Researcher: How does the starting nanobody sit on its target, an archaeal DUF4468 domain-containing protein?

Target: MKYAIVESKLKTNKTRSYLWNKINTPQKIVRIEEFKNAKIKKISENNFEVIAKDYHVLLTFIPKKGVNQVFIGVKNYPMTWFEIKGETNCTVVHSEYKRMDSGMSKENLKKEIEWVKNHFLEELEEIAK

Starting nanobody: QVQLQESGGGLVQPGGSLRLSCAASGFTSSISVMRWYRQAPGEEREFVAFIFKSDGDTNYADSVKGRFTISRDNGKNTLYLQMNSLKPEDTAVYFCVAEKNPRFASWGQGTQVTVSS

Predicted complex (target, then binder):
């Protein structure tokens, strides 16, 4: 399978600590991602399992830096993540590995990627609010 | 939540046509994209077509372009797939999909299409 990184970035005047506080628990990630009927299980200090109606996700928190999300059994975007870059005027980033060989033409993939990037930007705007 | 019900599948000869329907119900105002996928036995689900709700822009897999047409009914929450010039390789279970965003999809149960002499 072929994958590419698809990402959106949002520059903000918010600090690292402010942005981290918006994403630093599994409950906050569940709300941002809108996982339905989510049950959260702590595996270890920074590692959580989320079992929801449509998703089974492993969350890894990297304190003050970001959150990795492994989507178990999902081939089209098996891993996604949030990152915080900078200290006082940060850039917040949302990225995924996107499957590129799913049978779509290049034109259709471009439209799909734009739709994904717009969705990520909406999430980042909410985080930086 | 969105519920999806497909219909219109069946057995057809090569060169024939079928029209699939997908009725959407529930919280349909949140849908942004609707899609058709298909799955042959022992294969992965394969993209067929999608339509953006906002502007009605349509998109097709290369294997069906020019033969299949995706459309929506105005004022109703029904998705269609008109399949013309059917080939044996079009044989599959066809699934309707509705998405609020790239992470929020509802799937139908599927309808069987069989193209055989």
């Amino acid at each position: 399978m072929k994958y590419a990184i698809v990402e959106s970035k949002l520059k903000t005047n918010k600090t690292r600590s402010y942005l981290w506080n918006k994403i630093n628990t599994p409950q906050k990630i569940v709300r941002i991602e809108e996982f339905k009927n989510a049950k959260i299980k702590k595996i270890s200090e920074n590692n959580f399992e989320v079992i929801a109606k449509d998703y089974h996700v492993l969350l890894t928190f990297i304190p003050k830096k970001g959150v990795n999300q492994v989507f178990i059994g999902v081939k089209n975007y098996p891993m996604t993540w949030f990152e915080i870059k900078g200290e006082t005027n940060c850039t917040v980033v949302h990225s995924e590995y996107k499957r590129m060989d799913s049978g779509m033409s290049k034109e259709n993939l471009k439209k799909e990627i734009e739709w994904v990037k717009n969705h990520f930007l909406e999430e980042l705007e909410e985080i930086a609010k | 939540q969105v519920q999806l019900q497909e219909s219109g599948g069946g057995l057809v000869q090569p060169g024939g046509s079928l029209r699939l329907s997908c009725a959407a119900s529930g919280f349909t105002s949140s849908i942004s994209v609707m899609r058709w996928y298909r799955q042959a036995p022992g294969e992965e689900r394969e993209f067929v077509a999608f339509i953006f709700k906002s502007d009605g822009d349509t998109n097709y897999a290369d294997s069906v372009k020019g033969r299949f047409t995706i459309s929506r009914d105005n004022g109703k929450n029904t998705l269609y797939l008109q399949m013309n010039s059917l080939k044996p390789e079009d044989t599959a279970v066809y699934f309707c999909v509705a998405e609020k965003n790239p992470r929020f999809a509802s799937w139908g149960q599927g309808t069987q299409v069989t193209v055989s002499s």

Modeller: Numbering sequentially along each chain, binder S32, V33, F52, E99 and P102 surround the target's helical W115. Binder R35, E44 and D57 form salt bridges with target E112, R99 and K111, while F47 and F50 cover target M104. CDR3 reaches a group of target aromatics through R103. All structures and binding changes here are computed predictions, not observations.

Researcher: The first trial combines S32K in CDR1 with K100F, N101Q and R103I in CDR3. What do the original residues touch?

Modeller: S32 hydrogen-bonds to target W115, K100 pairs with target E34, and N101 rests on target H119. R103 contacts the target's Y55, F71, Y77, F120 and E96. Predicted binding is far weaker, with no reliable pose. Removing two salt bridges and a hydrogen bond together may cost too much.

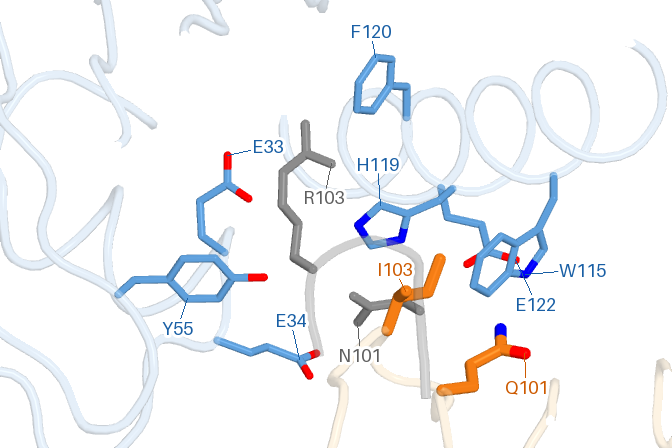
R103I and N101Q overlaid on the earlier pose near target Y55, W115, H119 and F120, with old side chains gray, new ones orange and target residues blue. Only one of the repeated predictions is pictured each time, with dashes for its possible hydrogen bonds; the text follows the consensus of the predictions, so the two can differ.

Researcher: What about D57P and F104R? D57 in CDR2 pairs with target K111, and F104 in CDR3 lies against target K36.

Modeller: This ranks far worse than the starting design, still our template, and its placement is uncertain. Proline cannot keep the salt bridge, and arginine might repel target K36.

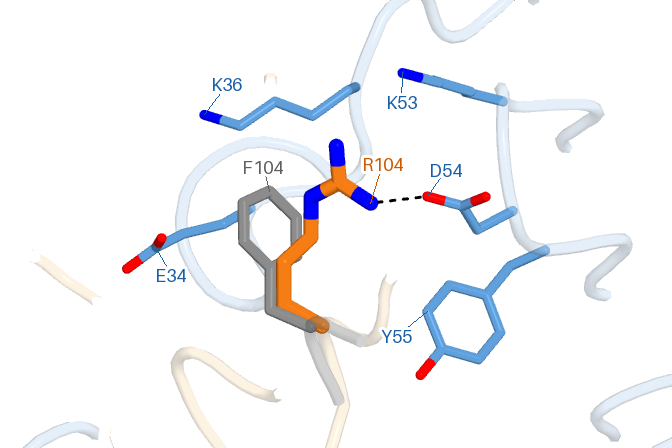
F104R beside target E34, K36 and D54.

Researcher: And D57S with F104Y, at those same two contacts?

Modeller: Predicted affinity falls. Serine hydrogen-bonds to target K111 and packs against it, while tyrosine stays on target K36. Both contacts survive, so the missing charge pair is a plausible cause.

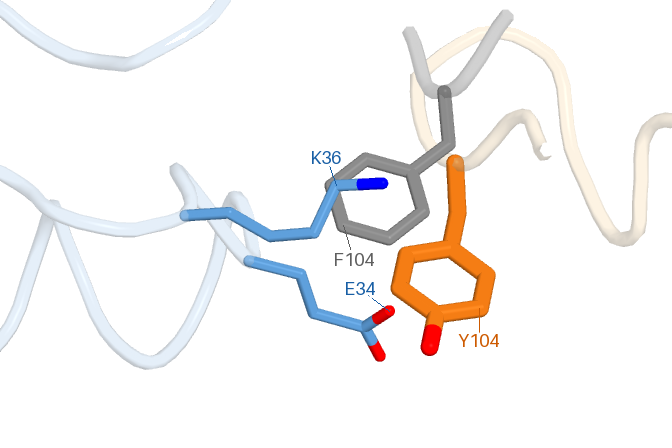
F104Y with target E34 and K36.

Researcher: S30 in CDR1 and A105 in CDR3 have no lasting target contacts. How do S30R and A105E fare?

Modeller: The variant is much less likely to bind, by the model, and finds no dependable pose. Glutamate might be repelled by the nearby target D54, but the contacts offer no explanation.

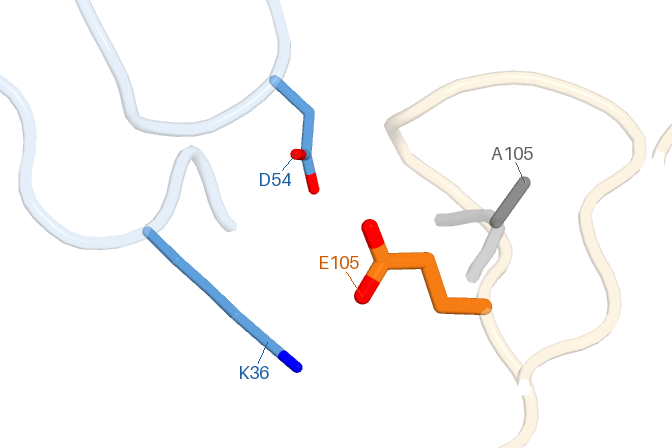
A105E near target K36 and D54.

Researcher: Suppose S30R comes with E99N, where the CDR3 glutamate lies against target W115?

Modeller: The pair is predicted to be deleterious. R30 finds no steady partner and N99 still touches target W115, leaving the decline unexplained.

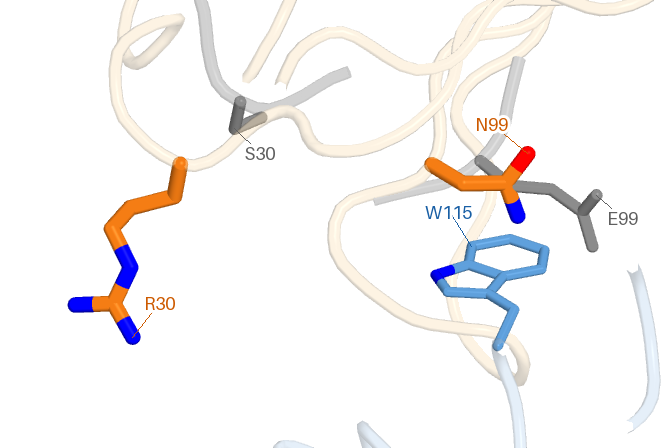
E99N and S30R, with target W115.

Researcher: Next come D57N, K100R, F104L and A105G. D57 and K100 pair with target K111 and E34, F104 touches target K36, and A105 has no partner.

Modeller: Predicted binding is weaker. N57 only grazes target K111. R100 keeps the bridge to target E34 but sits near the like-charged K36. L104 packs against target E34 and Y55, and G105 brushes target D54. The lost bridge and added repulsion could both contribute.

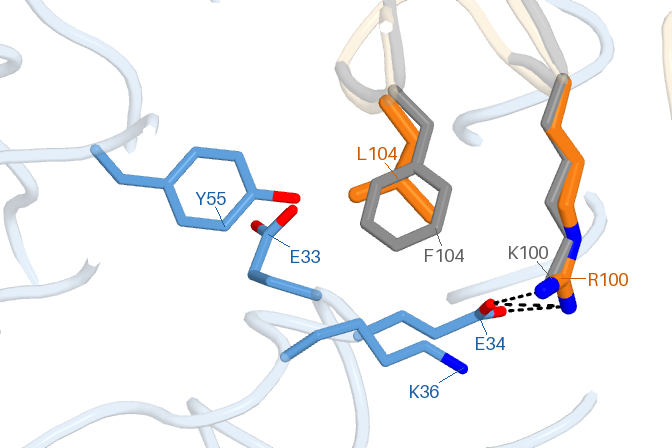
F104L and K100R among target E34, K36 and Y55.

Researcher: What happens with T58P and N101S? T58 in CDR2 skims target K111, and N101 rests on target H119.

Modeller: Predicted affinity rises, and this becomes the template. S101 stays on target H119, while P58 has no lasting contact. Binder F50 gains packing on target N108, although D57 loses its salt bridge, so that bridge is not indispensable. Proline may stiffen CDR2, or the smaller serine may fit more easily.

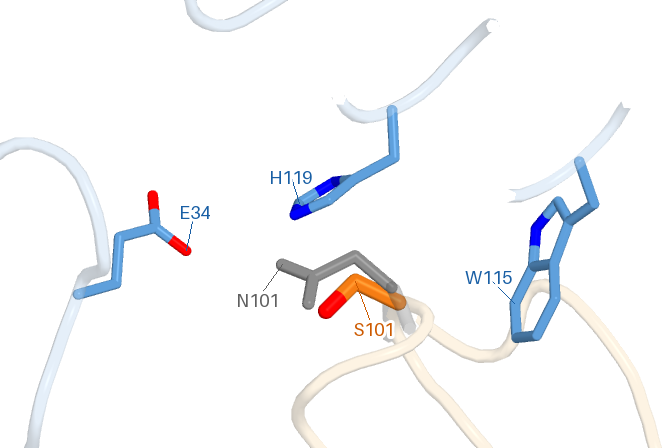
N101S beside target E34, W115 and H119.

Researcher: On that template, consider F52V and S101E. F52 in CDR2 covers target W115, and S101 meets target H119.

Modeller: Predicted binding is much weaker, and no pose can be trusted. Valine probably covers less of the tryptophan, and glutamate may bring unwelcome charge near target E34.

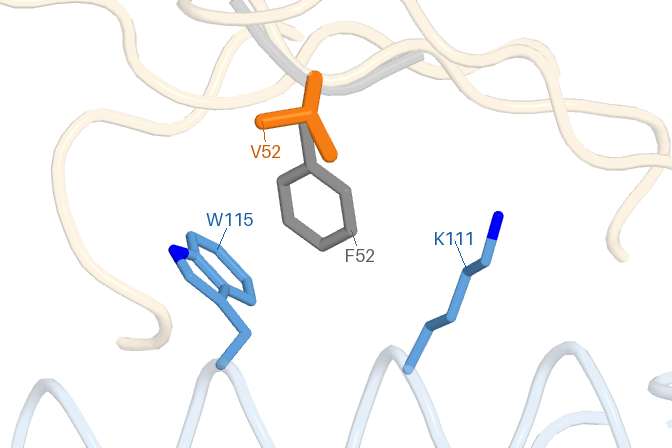
F52V overlaid on the earlier pose, with target K111 and W115.

Researcher: How about V33N, N59D, E99S and P102A?

Modeller: V33 in CDR1 and E99 both touch target W115, N59 in CDR2 now hydrogen-bonds to target K111, and P102 sits against target W115, V116 and H119. The set is predicted to be strongly deleterious, with no settled pose. Three of the substitutions alter the tryptophan's surroundings, plausibly stripping away nonpolar cover.

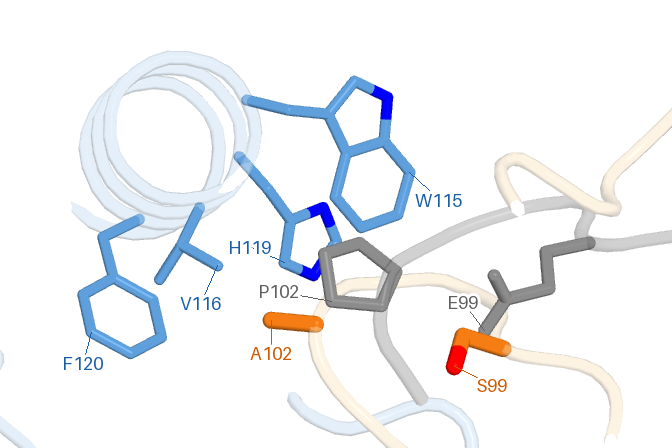
P102A and E99S by target W115, V116 and H119.

Researcher: Take R35Y, F50L, E99L and S101N. R35 in CDR1 pairs with target E112, F50 in CDR2 covers target M104 and N108, and E99 and S101 touch target W115 and H119.

Modeller: Predicted affinity falls sharply, and the binder cannot be placed reliably. Losing a salt bridge and an aromatic ring along the helix could explain it, though the four effects are inseparable.

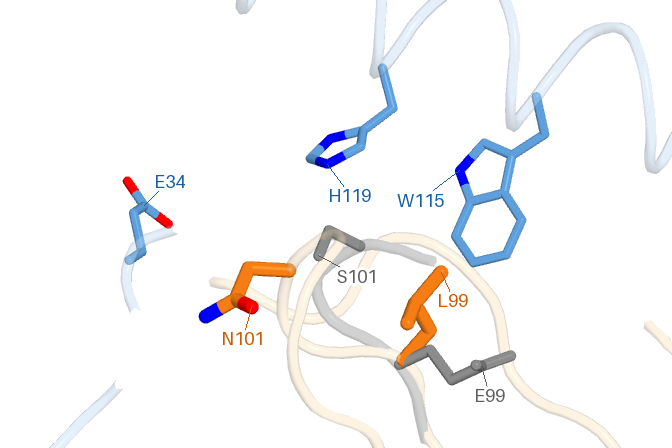
S101N and E99L overlaid on the earlier pose near target E34, W115 and H119.

Researcher: What of E99N, S101T and F104N, all in CDR3? The old residues touch target W115, H119, and both E34 and K36, respectively.

Modeller: This ranks better and becomes the template, retaining P58. N99 and T101 keep their predecessors' contacts, while N104 lightly touches target E34, K36 and Y55. A small polar residue may suit that charged patch better than phenylalanine. E99N also appeared in a variant that ranked worse, so its own contribution is unclear.

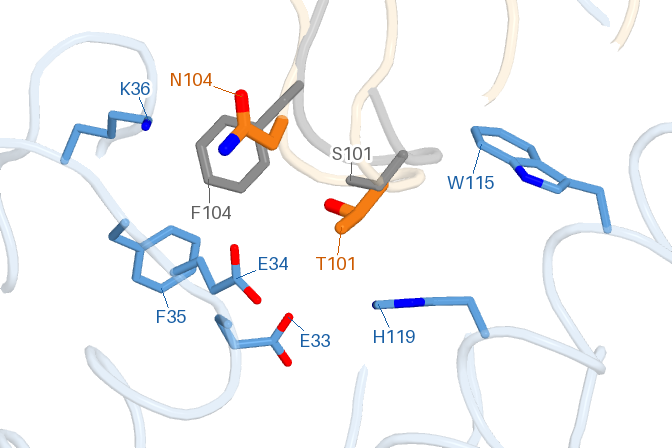
F104N and S101T near target E34, K36 and H119.

Researcher: And D57F with T101W? In this template D57 again pairs with target K111, and T101 lies on target H119.

Modeller: That variant is far less likely to bind, by the model, and lacks a credible pose. Phenylalanine removes the charge pair, and tryptophan may be too bulky beside the helix.

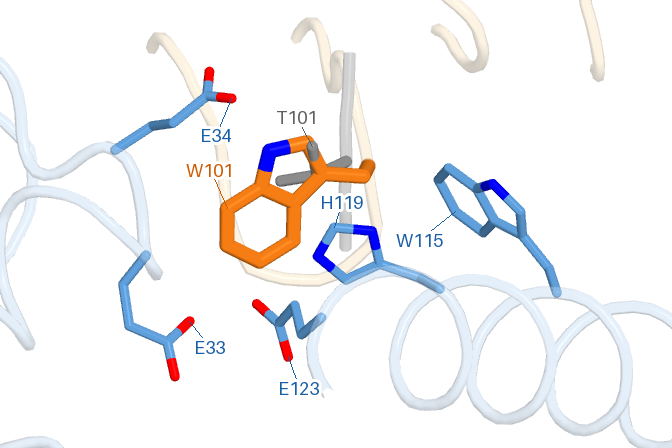
T101W beside target E34, W115 and H119.

Researcher: What do S32T and P102R do? S32 hydrogen-bonds to target W115, and P102 nestles against target W115, V116 and H119.

Modeller: They rank much worse. T32 preserves the hydrogen bond. R102 packs on target Y77, W115 and V116 and forms a salt bridge with E96, but it leaves target H119 and approaches the positive K98. Proline's compact ring and rigid backbone probably matter more than the added bridge.

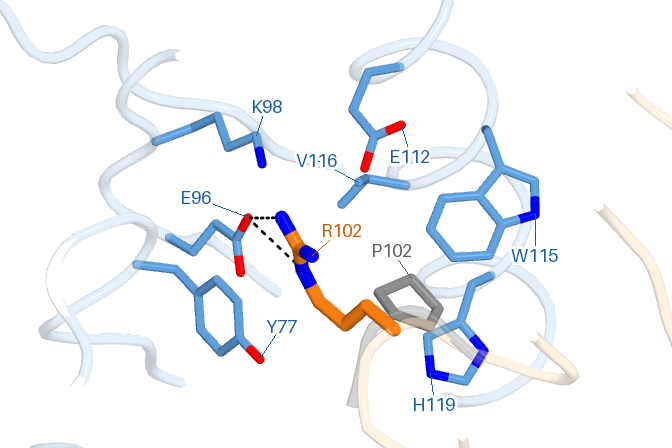
P102R among target Y77, E96, K98 and W115.

Researcher: Consider S30R, K53V, K100L and R103L. S30 and the CDR2 residue K53 have no steady partners, and K100 pairs with target E34. R103 packs on target F71 and Y77, pairs with E96 and makes a backbone hydrogen bond with Y55.

Modeller: Together they are predicted to be beneficial, giving a new template. L103 packs against target F71, Y77, T80 and F120, an aromatic-rich pocket that plausibly suits leucine. R30 takes over the bridge to target E34, albeit near K36, while L100 just brushes that lysine and V53 makes no lasting contact. Removing K100 may free E34, which could explain why R30 had no partner earlier.

Elsewhere, binder S32 packs on target W115. In the framework, Y37 gains a hydrogen bond to target N76 and E44 a salt bridge to target K75, while Y37 loses target D101 and F47 its backbone bond to target S102. No single substitution can claim the gain.

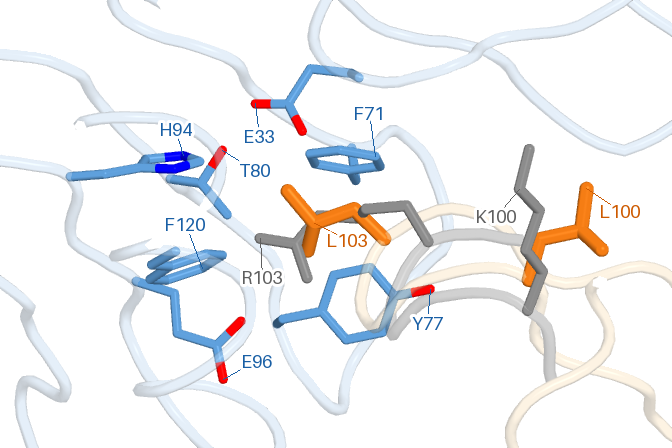
R103L and K100L, with target F71, Y77, T80 and F120.

Researcher: What about F52Q, N59E and L103I? F52 covers target K111 and W115, N59 hydrogen-bonds to target N108 and K111, and L103 occupies that pocket.

Modeller: Predicted binding is far weaker. Q52 loses steady contact, although E59 keeps target N108 and forms a salt bridge with K111. I103 retains target F71 and Y77 but exchanges T80 and F120 for E33 and F35. The lost aromatic cover and isoleucine's different branching probably outweigh the new charge pair.

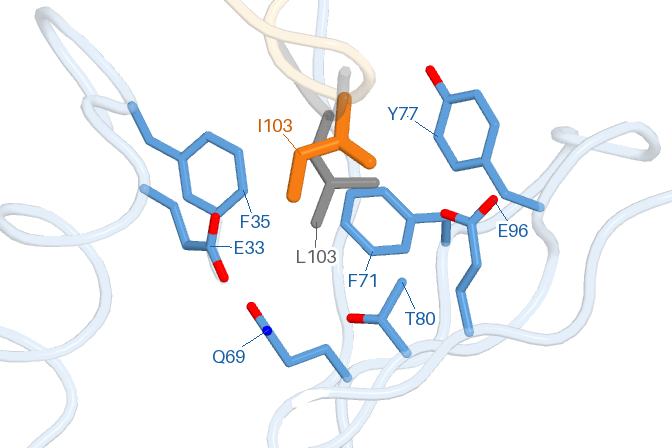
L103I among target E33, F35, F71 and Y77.

Researcher: Which design comes out best overall?

Modeller: The template carrying S30R, K53V, T58P, E99N, K100L, N101T, R103L and F104N. Its predicted binding is far stronger than the starting design's, and its interface is modelled with confidence.

Final nanobody: QVQLQESGGGLVQPGGSLRLSCAASGFTSRISVMRWYRQAPGEEREFVAFIFVSDGDPNYADSVKGRFTISRDNGKNTLYLQMNSLKPEDTAVYFCVANLTPLNASWGQGTQVTVSS

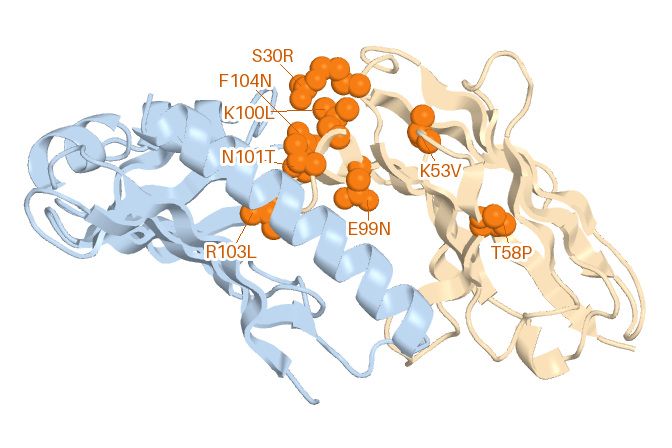
The final complex, with the target pale blue, the binder pale orange and side chains that differ from the start as orange spheres.

Researcher: So what does this target want from a binder?

Modeller: The predictions favor close packing around target W115, supplied by binder S32, V33, F52, N99 and P102, with aromatic F47 and F50 over target M104. They favor leucine at binder 103 for the pocket of target F71, Y77, T80 and F120, a small hydroxyl-bearing residue at 101 against target H119, and a small polar one at 104, where asparagine ends up hydrogen-bonding to the backbone of target E34.

Complementary charges surround this core: binder R30 with target E34, R35 with target E112, D57 with target K111, and E44 with target K75 and R99. Binder N59 and Y37 add hydrogen bonds.

Since substitutions always come in groups, the cautions are inferences. The predictions argue against replacing binder F52, D57 or P102, putting long or bulky side chains at 101 or isoleucine at 103, and giving up close packing to gain a salt bridge.